Mutating a minibinder against a DUF3016 domain

The target was a DUF3016 domain-containing protein from a Betaproteobacteria bacterium. The site lay across a set of strands bearing charged, polar and small hydrophobic side chains, together with a helix and loop near the C-terminus. The binder was a helical protein of 66 residues. All structures and binding effects described here were computed rather than measured, and may be mistaken.

Target sequence: MKKAVLFLGAVLASTGALAKLDLNGVALGASEKEVKKSFPSALCKPLEWKSAATDRRCDDSKISLAGVEARVTFYLKNDAVQAFDLRFNTSDLDKVMPQLKSRYGKPSAETKDTIEQPGKEPRVVYKVLWEQGKDRASLVAQMDKKRVQLTASRGNWEEEIYRIR

Starting binder: MEIFKNLSKEERSRLYIKLKDLLKKNPDKFKKIVDEFFSEVDDDDEFAKRFIFRLASLELRFKRSQ

This is the structural model for those sequences.
């Protein structure tokens, strides 16, 4: 009996039907090869400590996302991205956020906290969370600073990254 | 403040867990501590900034897990 060749590949070739926590098509679980394909300037090297959660990292200090310059780090274990972070200037938040919401879908939470400071301008901290099963992405922007950081991770990576194996 | 420059990886792991526990017990105190970290972190300390930004996201994640 011919196995019908079983087009498992056809099922796997479906693109983008599920919301994914990704940067330029590189999602949690992606291989280093996939990282390098989408980020050809990335520099990949062994992690400098023996983390329980990561054995390699890939860094690109100058990428384009939504038409703006950003920096990215991918954290891998056993050739699979376990987390990534994206860093860009706060002045670009209005350009980047719509693309993130389009790609990631509706946030599961979104807050804006105002912290009063005597004799100073209030500090505003903006936070967004997306959740996808065991995966999550969170964005934090301290609006009086020039840094926005998006962190995506799966499982307990954030608890385990500094634990020594 | 140089708190992060003097911490080993293992000490940072314990600090993360300690602050996660504090968030459960006293969310207002957690928020004050994270805010103090933001106001005192050295702009040149990329590692500390990444860590503090991750701590800042814990409050939102914790409320969602309730």
């Amino acid at each position: 009996m011919k196995k019908a060749v079983l087009f498992l590949g056809a099922v796997l070739a479906s693109t983008g039907a599920l919301a994914k926590l990704d940067l330029n098509g590189v999602a949690l679980g992606a291989s280093e090869k996939e990282v390098k394909k989408s980020f050809p300037s990335a520099l990949c090297k062994p992690l400098e400590w023996k983390s329980a959660a990561t054995d390699r990292r890939c860094d690109d200090s100058k990428i384009s996302l939504a038409g703006v310059e950003a920096r990215v780090t991918f954290y891998l274990k056993n050739d699979a991205v376990q987390a990534f972070d994206l860093r860009f200037n706060t002045s670009d938040l209005d350009k980047v956020m719509p693309q993130l919401k389009s790609r990631y879908g509706k946030p599961s939470a979104e807050t804006k906290d105002t912290i009063e400071q005597p004799g100073k301008e209030p500090r505003v901290v903006y936070k967004v969370l997306w959740e996808q099963g065991k995966d999550r992405a969170s964005l934090v922007a301290q609006m009086d600073k020039k840094r926005v950081q998006l962190t995506a991770s799966r499982g307990n990576w954030e608890e385990e990254i500094y634990r020594i194996r | 403040m140089e708190i992060f420059k003097n911490l080993s990886k293992e000490e940072r792991s314990r600090l993360y867990i300690k602050l996660k526990d504090l968030l459960k017990k006293n969310p207002d105190k957690f928020k004050k501590i994270v805010d103090e970290f933001f106001s005192e972190v050295d702009d040149d300390d990329e590692f500390a900034k990444r860590f503090i930004f991750r701590l800042a996201s814990l409050e939102l994640r914790f409320k969602r897990s309730q």

Each mutant was made from the best design so far, called the parent, and compared with it. All mutations were in the binder, and the residues they are said to contact belong to the target.

The first mutant was E10F+K49Q+F53W. E10 had grazed the target's C-terminal loop, K49 lay against the similarly charged R147, and F53 packed on V140, R147 and Q149. The modelled interaction became much weaker. F10 reached I164 and Q49 hydrogen-bonded to Q142, while W53 lost R147. The larger ring may have fitted poorly, but no mutation could be blamed alone.

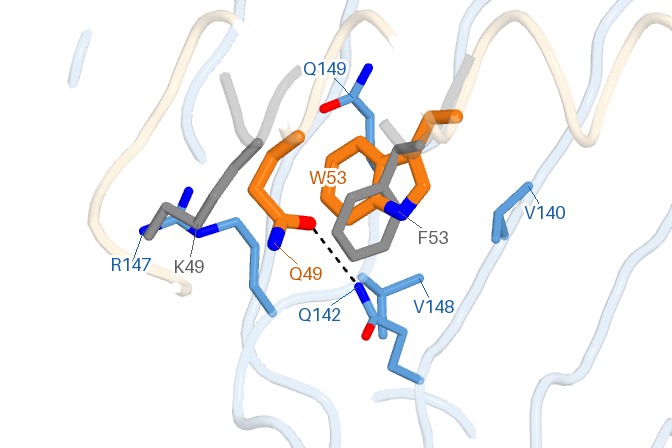
F53W and K49Q near target V140, Q142, R147 and Q149, with old side chains gray, new ones orange and target residues blue. Dashes in these pictures mark polar contacts in a single prediction; the discussion ignores those that don't recur across predictions.

S57L replaced a serine in binder helix 4 that hydrogen-bonded to target S138. A large weakening of the modelled interaction followed. The leucine could not be placed with confidence, so a lack of room or the missing hydroxyl remained conjecture.

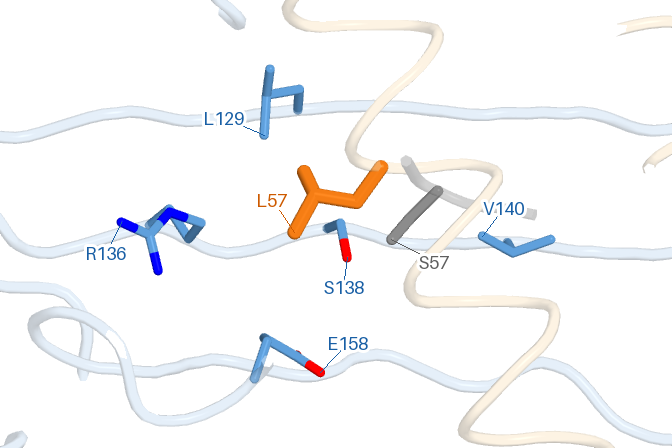
S57L near target L129, S138 and V140.

R54F, in the same helix, removed an arginine that packed on target W157 and E158 and hydrogen-bonded to the E158 backbone. This left the modelled interaction far weaker. F54 touched only E158, suggesting that a ring could not replace arginine's reach and hydrogen bonding.

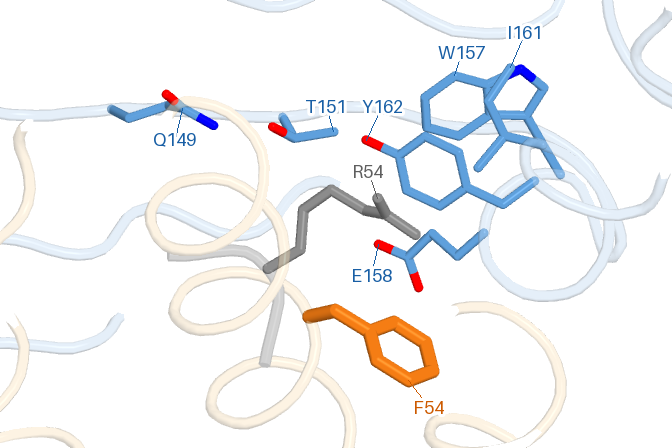
R54F beside target W157 and E158.

In binder helix 3, F38H changed a ring that rested on target Q142. The modelled interaction weakened. H38 hydrogen-bonded to Q142 and made backbone hydrogen bonds with it and R123, but these evidently did not compensate, perhaps because the position preferred a nonpolar side chain.

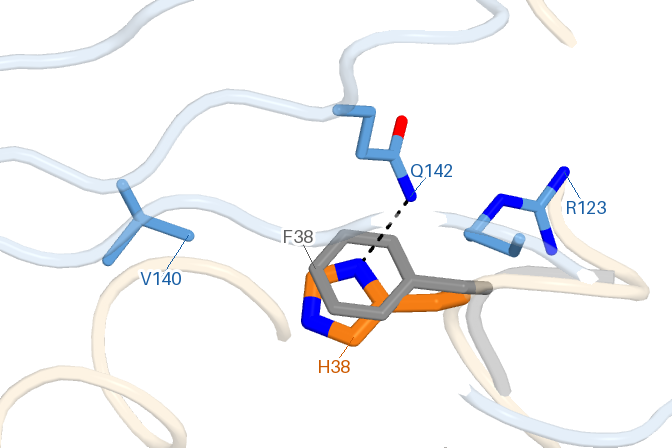
F38H near target R123, V140 and Q142.

R54S shortened the side chain that contacted target W157 and E158. The result was a weaker modelled interaction. Serine scarcely reached E158 and was presumably too short to take over from arginine.

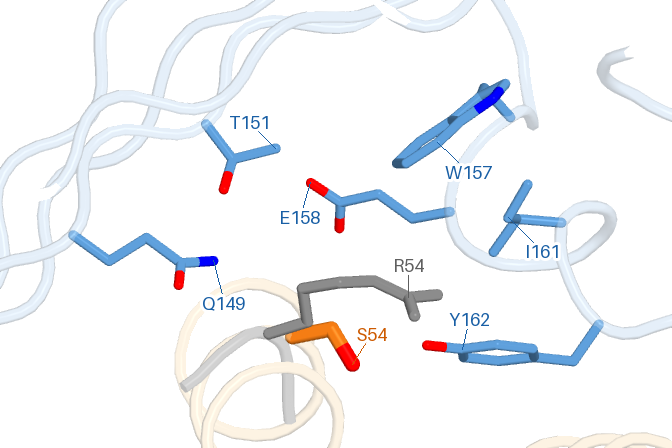
R54S beside target W157 and E158.

S13Y enlarged a residue of binder helix 2 that touched target Y162. The modelled interaction grew stronger, and this mutant became the parent. Y13 packed on E159, Y162 and R163, and the binder's I17 now met E159. The ring probably covered surface that serine had left open.

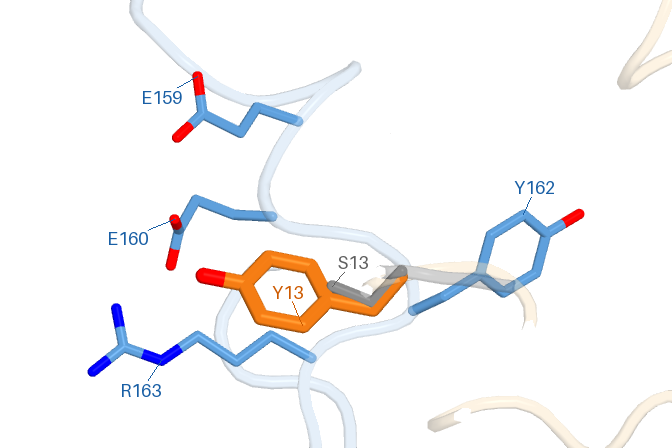
S13Y near target E159, Y162 and R163.

F53M replaced a ring that, in this parent, packed on target V140, Q142, R147 and Q149. The mutation weakened the modelled interaction. Methionine kept only V140 and Q149, suggesting that the flat face of phenylalanine covered this patch better.

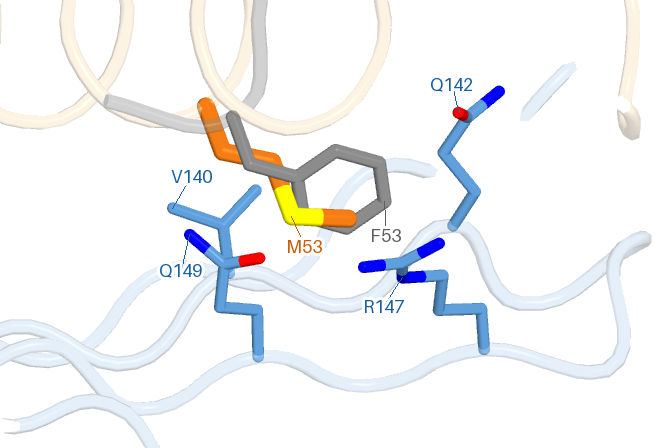
F53M near target V140, Q142, R147 and Q149.

F38M exchanged the ring on target Q142 for a flexible, nonpolar chain. With it the modelled interaction became stronger, and the mutation was carried forward. M38 kept Q142, added a backbone hydrogen bond with it and reached V125. Unlike histidine, it may have offered both flexibility and a hydrophobic surface for the valine.

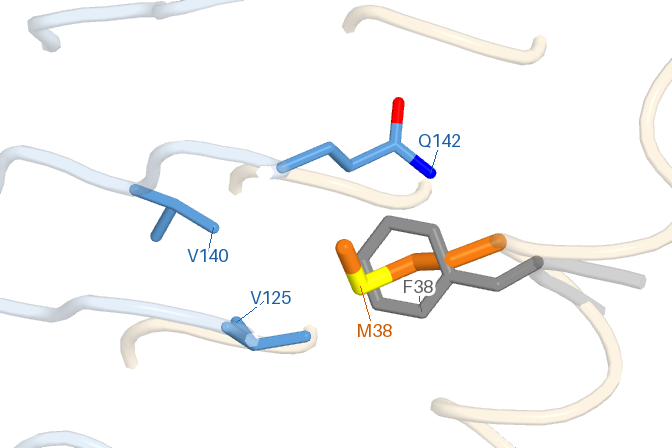
F38M near target V125, V140 and Q142.

F53L+R54Q+A56P altered the middle of binder helix 4. F53 covered the patch around target V140, and A56 touched V140 and made a backbone hydrogen bond with K127. R54 now hydrogen-bonded to Y75, paired with D85 and packed on T151 and W157. The modelled interaction was much weaker. L53 retained only Q149, Q54 touched only E158, and P56 lost the hydrogen bond. Proline may also have strained the helix, although the effects could not be separated.

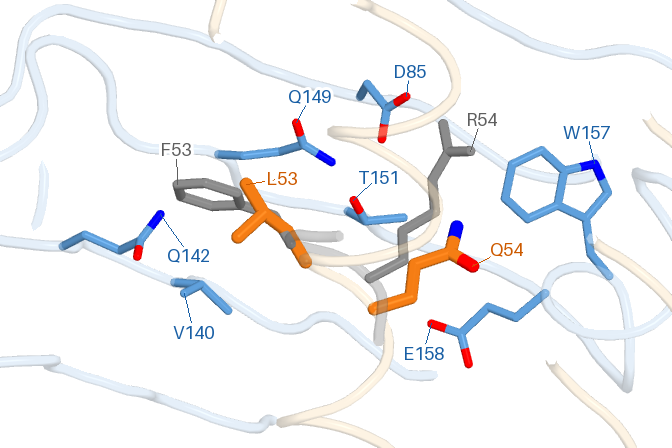
R54Q and F53L near target D85, V140, Q149, W157 and E158.

K49E reversed the charge of a binder lysine lying against target R147. The modelled interaction got weaker, even though E49 formed salt bridges with R87 and R147. The binder's E46 and F53 both lost their contact with R147, so the new pairing may have displaced useful ones.

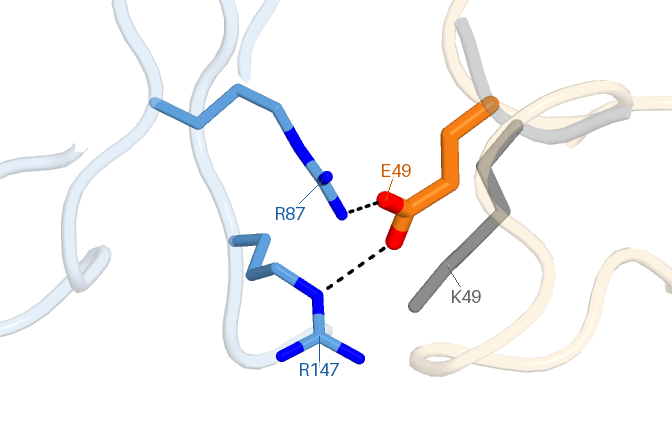
K49E beside target R87 and R147.

E46D shortened the binder acid that paired with target R87 and R147. The modelled interaction was essentially unchanged, and the parent was retained. Aspartate kept both salt bridges, so chain length seemed to matter little.

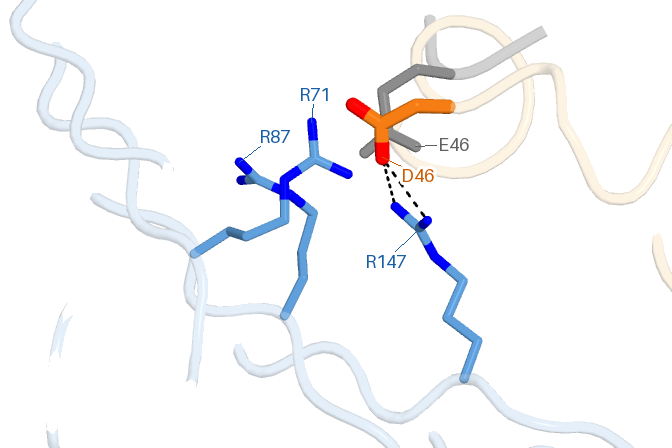
E46D near target R71, R87 and R147.

K9P replaced a lysine in binder helix 2 that packed on target W49, Y162 and I164. It made no appreciable difference to the modelled interaction and was not kept. Proline still touched W49 and I164, and its position near the helix start probably made it tolerable.

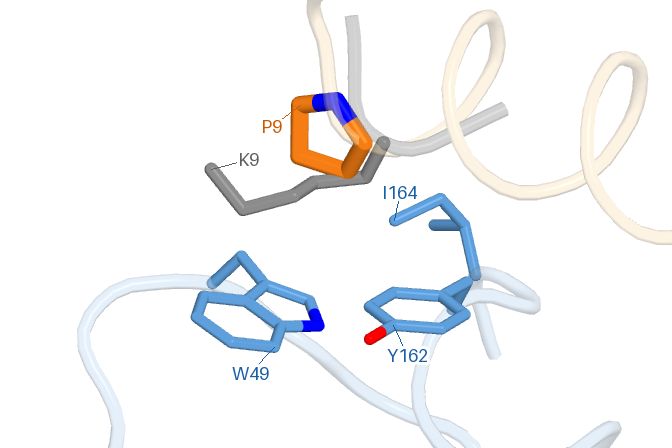
K9P near target W49, Y162 and I164.

R50Y removed a binder arginine that hydrogen-bonded to target T73 and Y75 and, through a backbone bond, to Q149, while sitting close to R57, R87 and R147. The modelled interaction weakened sharply. Y50 merely packed on D85 and Q149, and the binder's E46 lost its salt bridges. A bulky, rigid ring may have disturbed this polar cluster.

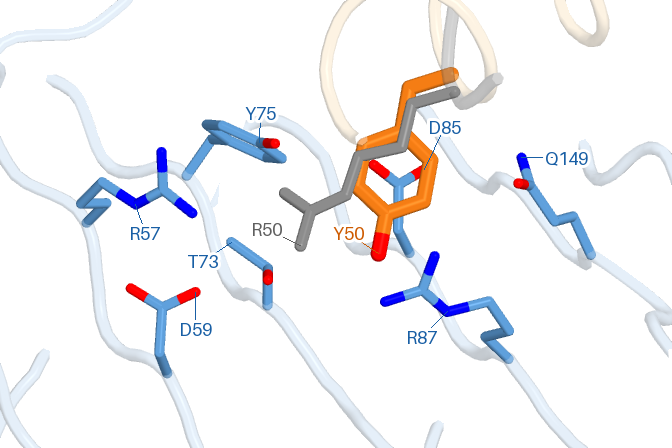
R50Y among target T73, Y75, D85, R87 and Q149.

In Y13M+I17K+R54M, the original Y13 had packed on target E159, Y162 and R163, I17 on E159, and R54 had reached Y75, D85, T151 and W157. A far weaker modelled interaction resulted. M13 kept only E159, K17 found no lasting partner, and M54 moved onto E158 and E159. These losses agreed with the earlier single mutants at 13 and 54, but their shares were unknown.

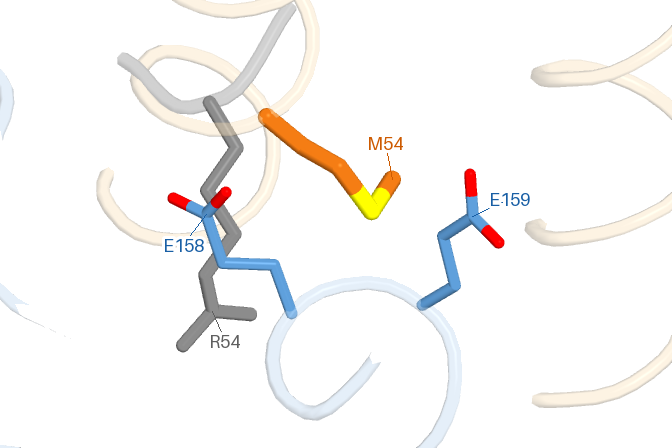
R54M near target E158 and E159, with the old binder superimposed on the new pose.

L60E put an acid in place of a binder leucine that packed on target A109, T111 and K127 to L129. The modelled interaction held roughly steady, and the parent stayed. E60 still packed on K127 and L129 and hydrogen-bonded to T111, which perhaps offset the lost packing and the nearby charge of D113.

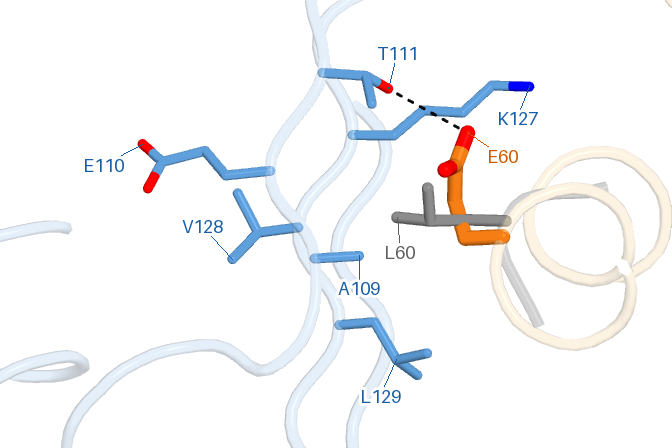
L60E near target T111, K127 and L129.

L60I changed the branching of the same leucine on this patch. The modelled interaction remained about the same, so leucine was retained. Isoleucine touched the same target residues, again suggesting a tolerant position.

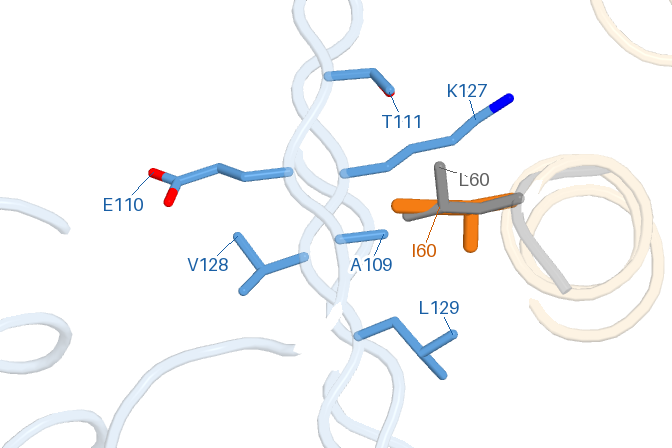
L60I near target A109, T111, K127 and L129.

D43P+F47E+R64N combined a loop mutation with two in binder helix 4. D43 had no stable target contact, F47 packed on Y162, and R64 touched S108, A109 and L129 and paired with E131. The modelled interaction strengthened, and all three mutations entered the parent. E47 formed a salt bridge with target R57, N64 hydrogen-bonded to E131 while keeping A109 and L129, and P43 made no lasting contact. The new charge pair or a stiffer loop could have helped, but neither was tested alone.

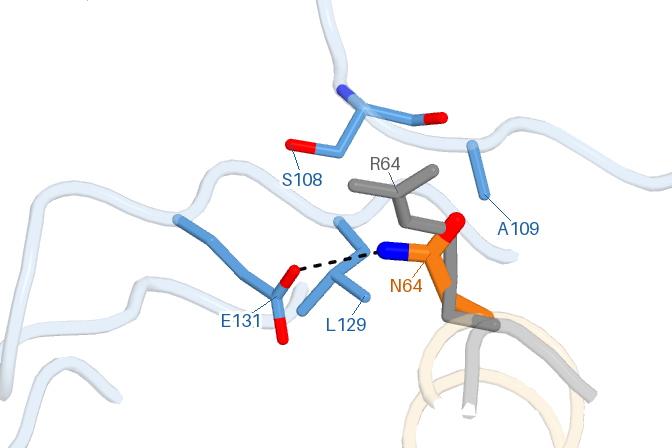
R64N near target S108, A109, L129 and E131.

S39A+E46D+R50T changed a serine on target R123, the acid paired with R87 and R147, and the arginine bonded to T73, Y75, D85 and Q149. The modelled interaction showed no clear change, and the mutant was not adopted. A39 kept R123, D46 kept its salt bridges, and T50 hydrogen-bonded to R147 while retaining Q149. The binder's R54 took over Y75 and D85, which may explain why arginine at 50 was dispensable here.

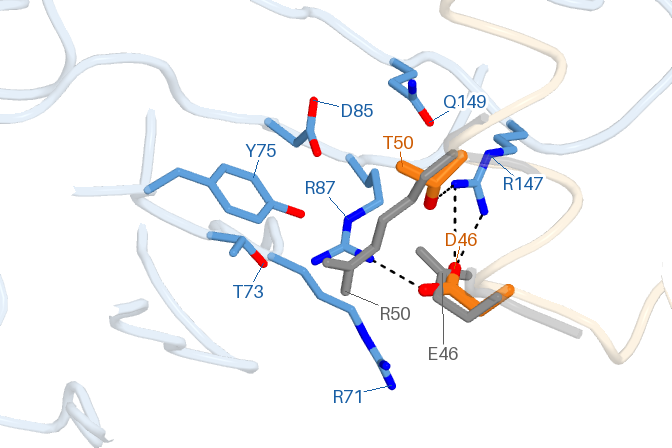
R50T and E46D near target Y75, D85, R87, R147 and Q149.

The best design therefore carried S13Y+F38M+D43P+F47E+R64N. Its modelled interaction was much stronger than that of the starting binder, and its interface was predicted with confidence.

Final binder: MEIFKNLSKEERYRLYIKLKDLLKKNPDKFKKIVDEFMSEVDPDDEEAKRFIFRLASLELRFKNSQ

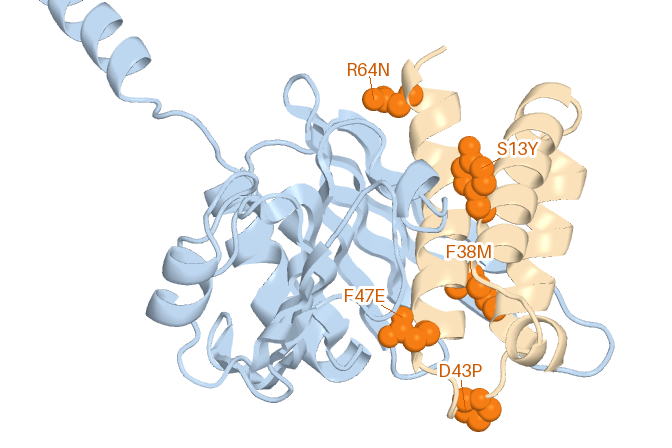
The final complex, with the target pale blue, the binder pale orange and side chains that differ from the start as orange spheres.

Overall, the predictions favored a binder anchored by helix 4, with phenylalanine at 53 over target V140 and Q149, arginine at 54 reaching W157, and serine rather than leucine at 57. On the flanks, they favored tyrosine at binder position 13 against target E159, Y162 and R163, and methionine at 38 against V125 and Q142. Either acid at binder position 46 suited target R87 and R147, while P43, E47 and N64 were supported only as a group. Binder positions 9 and 60 tolerated the substitutions tried, and 50 accepted arginine or, alongside other mutations, threonine. The predictions argued against new aromatic rings at 50 or 54, serine at 54, methionine at 53, histidine at 38 and glutamate at 49, the last two showing that added polar contacts did not ensure stronger predicted binding.